Nanobody variants against the CRISPR type III-B protein Cmr5

The starting design is a nanobody (VHH) that lays its CDR1 and CDR3 loops against helices of gammaproteobacterial Cmr5, while CDR2 and part of the framework meet a neighbouring loop. All structures and binding effects here are inferred by computation, not observed.

Target sequence: MAQTIQQQRAKYALECVTALTGQHHFTKEQQKNFISYANSLPAMIHTNGLGQTMAFHKAKGSNNALNETDDKKRSYNALYKIVSDWLCRPPQVYENYDDVLKGITQEQIQSYQLAQAEALVLMSWVKKFAKAFLAEEESQS

Starting design: QVQLVESGGGLVQAEGSLRLSCLVSGDIPSYFGLGWYRQAPGKQREFVARIFGSDLTSYADSVRGRFTISKDNSKKTLYLQMGSLQPEDTAVYYCRLDSFYDYWGQGTQVTVSS

Backbone model:
């Protein structure tokens, strides 16, 4: 596929966000949680770094696809998977791993710095599309 | 709902070959991948191979060069071609849809005898 990396980020982010309502049937509450957590994730990276941010989202989410999860767990898990899958797909720095935390704990600092920068750029698209396409609570203020 | 059904396992002699199949009910997401994992007795489930909607692939180091992952979207089927099999490849092999929630098949036994 002969697209720029920026086009690839945008396409991936759009597909992930629209799948929340399409294939995964996120409720309006789950969509609102996703928007809120997507807004917080880049700031958490700036404050605590990629590793702690991803560990936080993994701990708050769920690894079991068939669990009955509450609205928060679904949204934390979705954000974890969106960032982890992107960083683990060719040609990204953790392409040889199936999970971002494996890459983070096994690779050197140079890979980590590239992954952190990449996550921030990806999340700028994810935030934008989440705001544009997901339900916000009808607000009268 | 997504269901995954593996097939093609069996008993094979060392240096032999097998092809595993995984039938996927439902559409395969283009942004996340399909994969194969395996679990040997007494060990944790481990990553084997993954293929993305863009046909990019990744492999665990232990199988690189011997195993090939592929898919046929028209048949909704994921494949794992396993060559140069060794006794250490003996495991239950699982198909996984890597999505916001993990979907796993029930597994197919592969046994490699010396």
């Amino acid at each position: 596929m002969a697209q720029t990396i920026q086009q690839q980020r945008a396409k991936y982010a759009l597909e992930c966000v629209t799948a929340l309502t399409g294939q995964h049937h996120f409720t309006k509450e789950q969509q609102k949680n996703f928007i809120s957590y997507a807004n917080s994730l880049p700031a958490m990276i700036h404050t605590n770094g990629l590793g702690q941010t991803m560990a936080f989202h993994k701990a708050k989410g769920s690894n079991n696809a068939l669990n009955e999860t509450d609205d928060k767990k679904r949204s934390y898990n979705a954000l974890y998977k969106i960032v982890s899958d992107w960083l683990c797909r060719p040609p990204q720095v953790y392409e040889n791993y199936d999970d971002v935390l494996k890459g983070i704990t096994q690779e050197q600092i140079q890979s980590y710095q590239l992954a952190q920068a990449e996550a921030l750029v990806l999340m700028s698209w994810v935030k934008k599309f989440a705001k544009a396409f997901l339900a916000e609570e009808e607000s009268q203020s | 709902q997504v269901q995954l059904v593996e097939s093609g396992g069996g008993l094979v002699q060392a240096e032999g070959s097998l092809r595993l199949s995984c039938l996927v009910s439902g559409d395969i997401p283009s942004y996340f991948g399909l994969g194969w994992y395996r679990q040997a007795p007494g060990k944790q489930r481990e990553f084997v191979a993954r293929i993305f909607g863009s046909d990019l692939t990744s492999y665990a180091d232990s199988v690189r060069g011997r195993f090939t992952i592929s898919k046929d979207n028209s048949k909704k089927t994921l494949y794992l071609q396993m060559g140069s099999l060794q006794p250490e490849d003996t495991a239950v092999y699982y198909c996984r849809l890597d999505s916001f929630y993990d979907y796993w098949g029930q597994g197919t036994q592969v046994t490699v005898s010396s």

Numbering is sequential along each chain, not an antibody scheme. Residues belong to the binder unless marked as the target's. Tyr31 and Phe32 in CDR1 and Phe100 in CDR3 lie around target Cys16. Asp98 and Asp102 pair with target Lys81, and Arg50 bonds to the target's loop backbone. Each variant is built on and compared with the working design, the best so far.

1. With p.Tyr31Lys + p.Asp98Glu, the nanobody is much less likely to bind, by the model. No reliable placement emerges. Tyr31 had rested against target Tyr12, Glu15, Cys16 and Ala19, and Asp98 had paired with target Lys81. Lysine lacks the ring's broad face and glutamate holds its charge farther out, so either could be responsible.

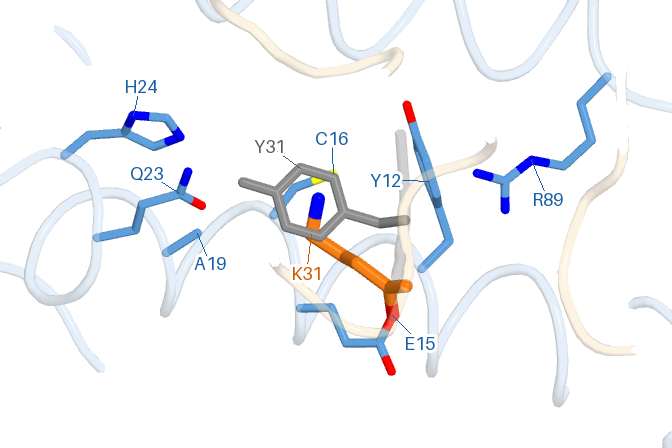
Close-up of p.Tyr31Lys near target Tyr12, Cys16 and His24, with the old side chain gray, the new one orange and target residues blue. Dashes in these pictures mark polar contacts in a single prediction; the text follows the consensus of the predictions, so the two can differ.

2. The model makes p.Tyr31Arg + p.Phe32Lys much less likely to bind. Again the complex is too uncertain to describe. Both CDR1 rings become flexible positive side chains, and at position 32 that charge may be poorly accommodated among target Cys16, Lys81 and Ile82.

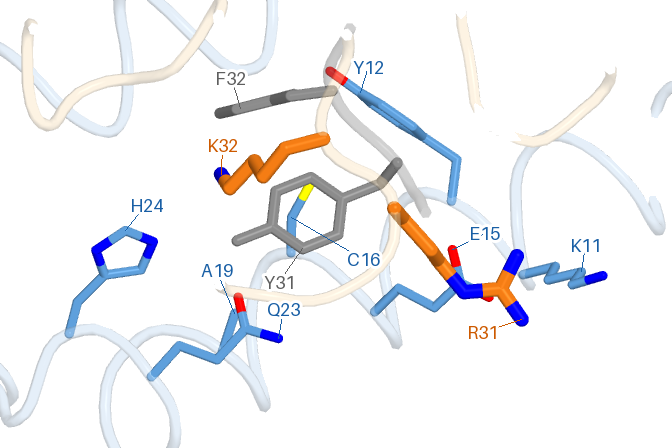
The p.Tyr31Arg + p.Phe32Lys variant laid onto the earlier pose, near target Tyr12, Glu15 and Cys16.

3. After p.Gly33Ser + p.Ser54Asp, binding is more likely, by the model. Position 33 has no consistent target contact before or after, whereas Asp54 in CDR2 gains a salt bridge to target Arg89. Arg50 also trades its backbone hydrogen bonds for a salt bridge to target Asp85. Better charge pairing may help, though neither change is tested alone. Both enter the working design.

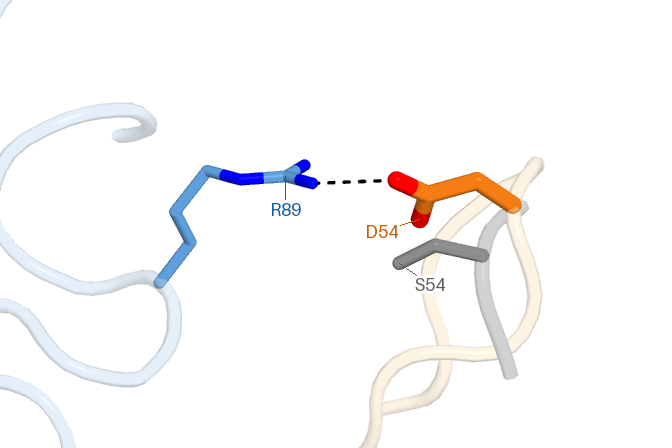
Close-up of p.Ser54Asp beside target Arg89.

4. The single change p.Leu56Tyr leaves the nanobody less likely to bind, by the model. Leucine only grazes target Arg89 and Pro90, and tyrosine leans firmly on both. However, the salt bridges from Asp54 to target Arg89 and from Arg96 to target Asp98 disappear, suggesting that the ring is accommodated at a cost.

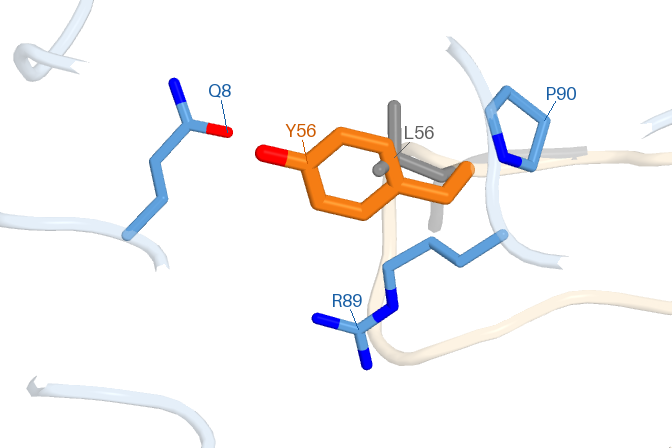
Close-up of p.Leu56Tyr with target Gln8, Arg89 and Pro90.

5. By the model, p.Ile28Thr + p.Pro29Ser is more likely to bind. In CDR1, Thr28 gives up isoleucine's faint contact with target Gln23, while Ser29 hydrogen-bonds to that residue where proline had touched target His24. Phe32 gains contact with target Tyr12, Cys16 and Lys81, although the Asp54 salt bridge lapses. A more polar, pliable loop may seat better here. Both changes are carried forward.

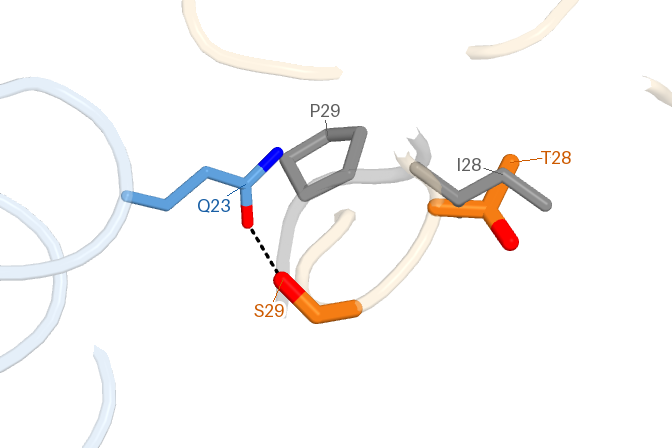
Close-up of p.Pro29Ser + p.Ile28Thr by target Gln23, with the old binder laid onto the new pose.

6. Combining p.Asp27Pro + p.Phe100Met gives a variant the model finds much less likely to bind. Position 27 just brushes target Gln23 either way. Met100 keeps target His24 and Ala78 but loses the ring's contacts with target Leu20, Lys81 and Ile82. Poorer filling of this largely hydrophobic site is plausible, though proline may contribute.

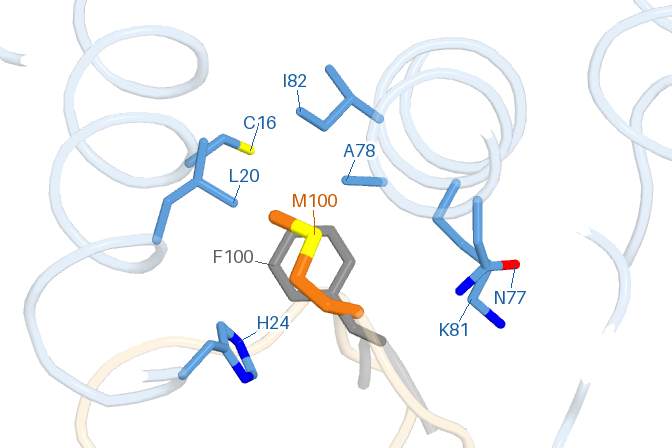
Close-up of p.Phe100Met among target Leu20, His24, Ala78 and Ile82.

7. For p.Phe32Ile + p.Asp102Tyr, the modelled likelihood of binding falls sharply. Phe32 spans target Tyr12, Cys16, Lys81, Ile82 and Asp85, but the shorter isoleucine reaches only the last. In CDR3, Tyr102 touches target Lys81 without aspartate's salt bridge. Lost packing and lost charge pairing may both matter.

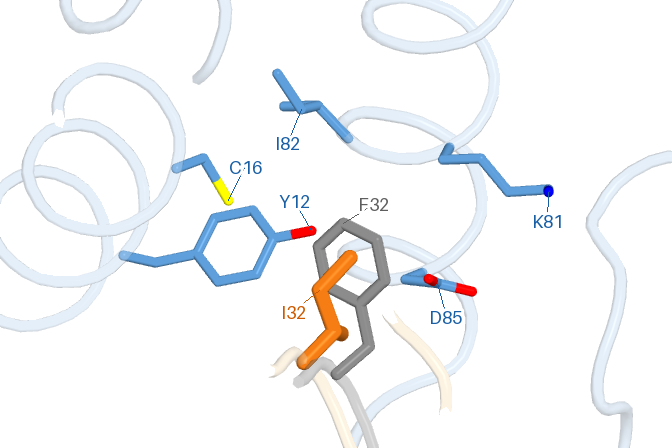
Close-up of p.Phe32Ile with target Tyr12, Cys16, Lys81, Ile82 and Asp85.

8. Variant p.Ser29Thr + p.Arg50Phe is far less likely to bind, by the model. Thr29 loses the hydrogen bond to target Gln23. Phe50 still lies against target Asp98, but cannot reproduce arginine's salt bridge to target Asp85 or its bonds to the backbone of target Cys88 and Tyr97. This site seems to suit a positive hydrogen-bond donor, although the changes are not separated.

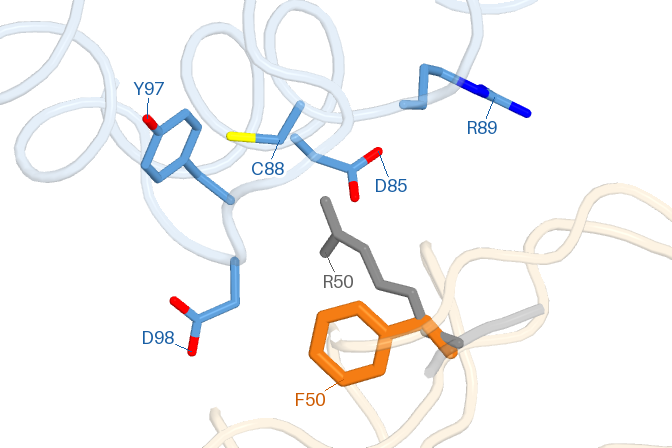
Close-up of p.Arg50Phe near target Asp85, Cys88, Tyr97 and Asp98.

9. With p.Leu56Phe, the model rates binding less likely. The ring turns a light touch on target Pro90 into fuller contact, with no loss apparent elsewhere, so the contacts do not explain the result. As with tyrosine, added bulk here brings no predicted benefit.

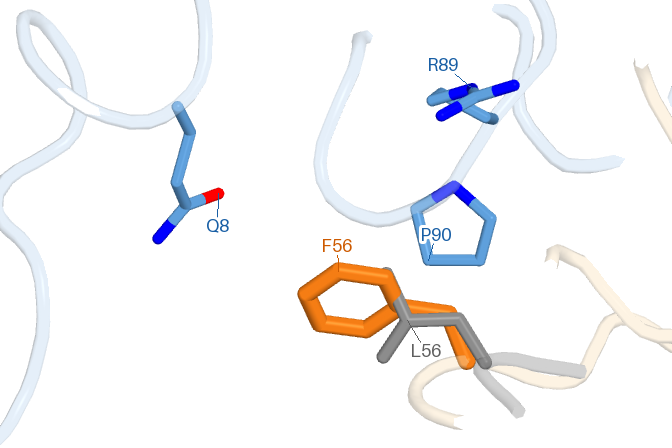
Close-up of p.Leu56Phe with target Gln8, Arg89 and Pro90.

10. On its own, p.Phe32Thr makes binding much less likely, by the model. Threonine retains only target Asp85, and the hydrogen bonds from Ser29 to target Gln23 and from the Phe100 backbone to target Asn77 go too. This isolates position 32, whose ring appears both to span the helices and to steady neighbouring contacts.

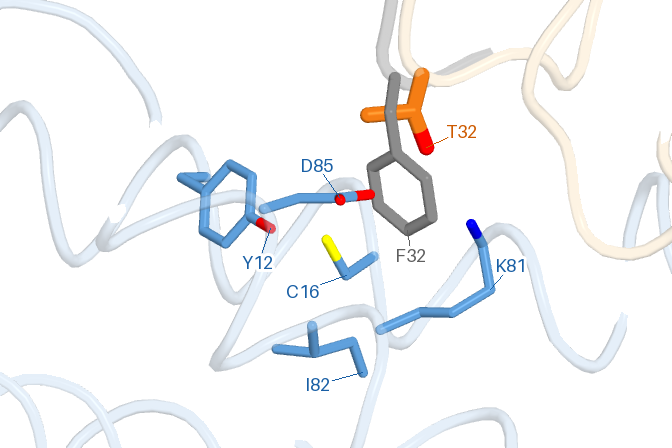
Close-up of p.Phe32Thr with target Tyr12, Cys16, Lys81, Ile82 and Asp85.

11. The nanobody carrying p.Phe100Asp is far less likely to bind, according to the model. Aspartate abandons the site around target Leu20, Ala78 and Ile82 for a salt bridge with target Arg74, and Phe32 loses some contacts. An ion pair seems a poor substitute for covering that nonpolar surface.

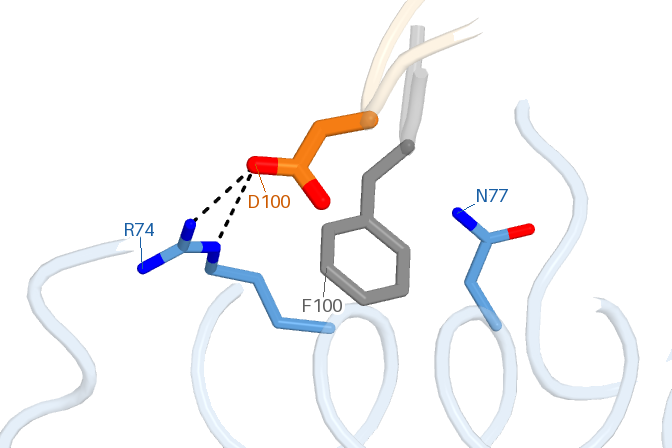
Close-up of p.Phe100Asp by target Arg74 and Asn77, with the old binder laid onto the new pose.

12. By the model, p.Arg50Gly + p.Ser58Asn is much less likely to bind. The binder finds no dependable position. Glycine removes the side chain linking CDR2 to target Asp85, Cys88 and Tyr97, and asparagine replaces a serine bonded to the backbone of target Glu95. Either could loosen the hold on the target's loop.

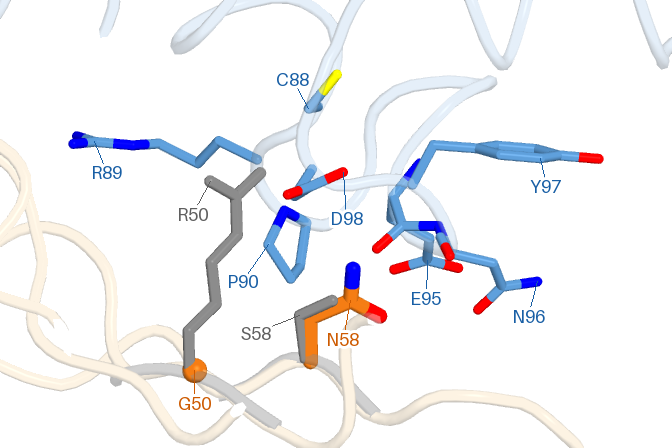
The p.Arg50Gly + p.Ser58Asn variant laid onto the earlier pose, near target Cys88, Glu95 and Tyr97.

13. Introducing p.Phe52Glu + p.Phe100Leu greatly lowers the modelled likelihood of binding. No trustworthy arrangement results. Phe52 had rested on target Arg89 and Pro90, and Phe100 had filled its site between helices. The other replacements at position 100 make leucine a suspect, but glutamate's effect remains unknown.

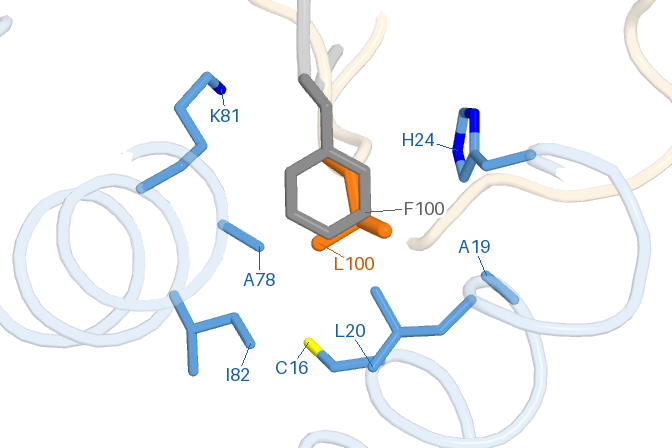
Close-up of p.Phe100Leu among target Leu20, His24, Ala78 and Ile82.

14. With p.Phe52Thr, the nanobody is more likely to bind, by the model. Threonine keeps contact with target Arg89 and releases target Pro90. Asp54 regains its salt bridge, and Arg50 settles against target Cys88 instead of target Asp98. The smaller side chain may give its CDR2 neighbours room. This becomes the working design.

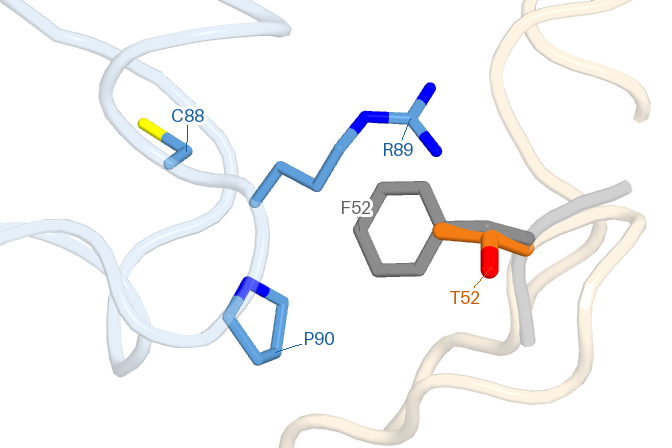
Close-up of p.Phe52Thr with target Cys88, Arg89 and Pro90.

15. The model judges p.Phe100Pro much less likely to bind. The binder shifts, with proline touching target Cys16, Ala19, Leu20 and Ile82 but losing target His24, Ala78 and the backbone bond to target Asn77. CDR1 also loses its hydrogen bonds to target Gln23. Proline's compact ring and constrained backbone probably cannot hold the original arrangement.

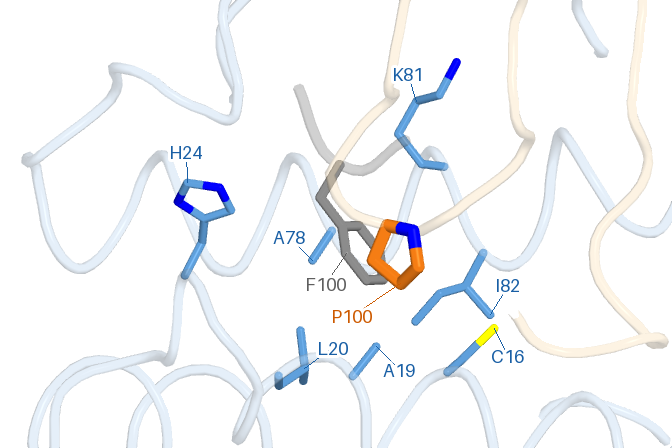
Close-up of p.Phe100Pro among target Cys16, Ala19, Leu20 and Ile82.

16. Binding is far less likely for p.Phe32Trp + p.Asp54Ser, by the model. The placement becomes unreliable. Tryptophan may be too large for the space between target Cys16 and Ile82, while serine forfeits the salt bridge to target Arg89. Earlier working designs managed without that bridge, which casts more suspicion on tryptophan.

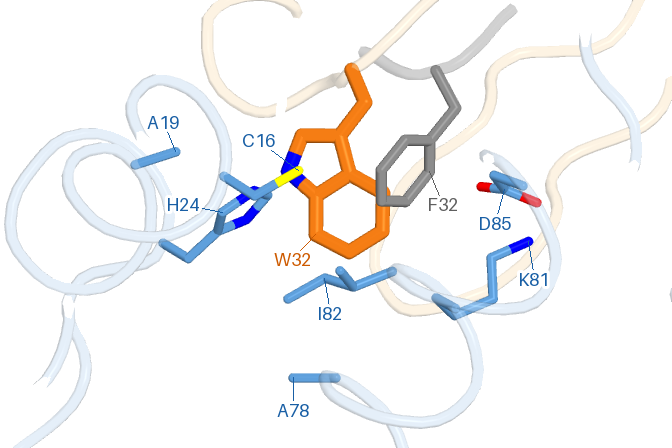
Close-up of p.Phe32Trp near target Cys16, Lys81, Ile82 and Asp85.

17. Together, p.Ser30Arg + p.Phe32Ile make binding much less likely, by the model. Arg30 preserves the backbone bond to target Gln23 and adds contact with target Ala19. Ile32 again reaches only target Asp85, so the missing ring is the likelier cause.

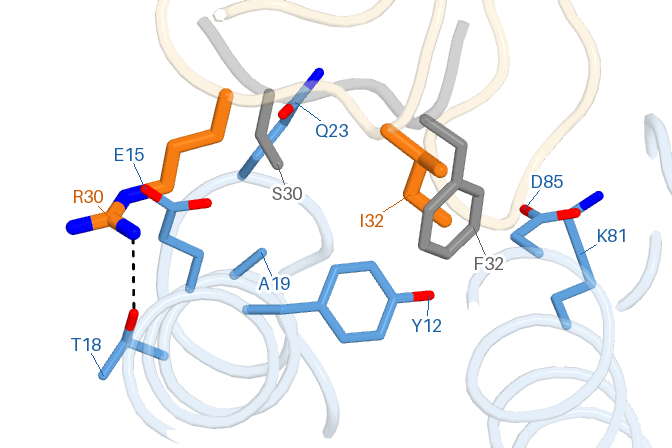
Close-up of p.Phe32Ile + p.Ser30Arg near target Tyr12, Ala19, Gln23 and Asp85.

18. The model finds p.Phe100Leu + p.Tyr101Phe far less likely to bind. Leu100 keeps the side-chain contacts but loses the backbone bond to target Asn77. Phe101 extends from target Ala65 and Leu66 to target His24, Phe26 and Arg74, while Phe32 loses target Ile82. Leucine may fill the site less snugly, though the shift at position 101 could also matter.

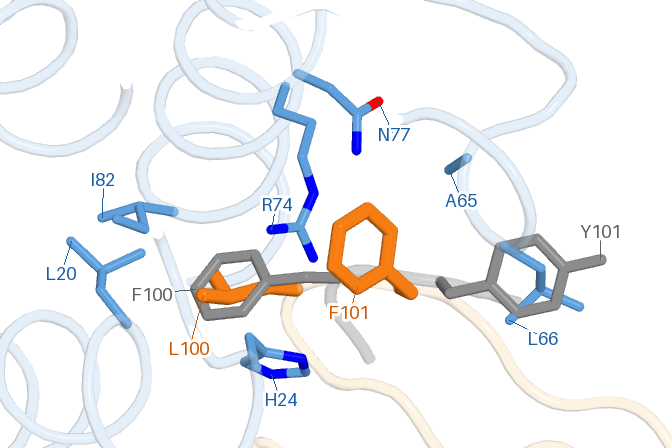
Close-up of p.Phe100Leu + p.Tyr101Phe near target Leu20, His24, Leu66 and Asn77.

The best design overall is variant 14, carrying p.Ile28Thr + p.Pro29Ser + p.Gly33Ser + p.Phe52Thr + p.Ser54Asp. By the model, it is much more likely to bind than the starting design, and its interface is confidently predicted.

Final design: QVQLVESGGGLVQAEGSLRLSCLVSGDTSSYFSLGWYRQAPGKQREFVARITGDDLTSYADSVRGRFTISKDNSKKTLYLQMGSLQPEDTAVYYCRLDSFYDYWGQGTQVTVSS

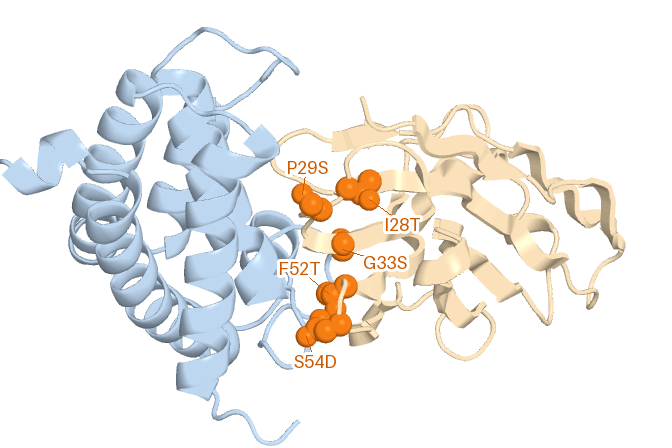
The whole final complex, with the target pale blue, the binder pale orange and side chains that differ from the start as orange spheres.

The predictions favor phenylalanine at both 32 and 100, covering the helical surface around target Cys16, Leu20, Ala78 and Ile82. Every variant replacing either ring is much less likely to bind, by the model, and single changes confirm the sensitivity of each position.

Around that core, they favor Arg50 for bonding to the target's loop backbone, Asp98 and Asp102 facing target Lys81, and Ser29 beside target Gln23, although these preferences come only from combined changes. Near target Arg89 and Pro90, they favor a compact CDR2, with threonine at 52, leucine at 56 and probably aspartate at 54. They disfavor aromatic bulk at 52 or 56, and any new salt bridge or extra contact gained at the expense of Phe32 or Phe100.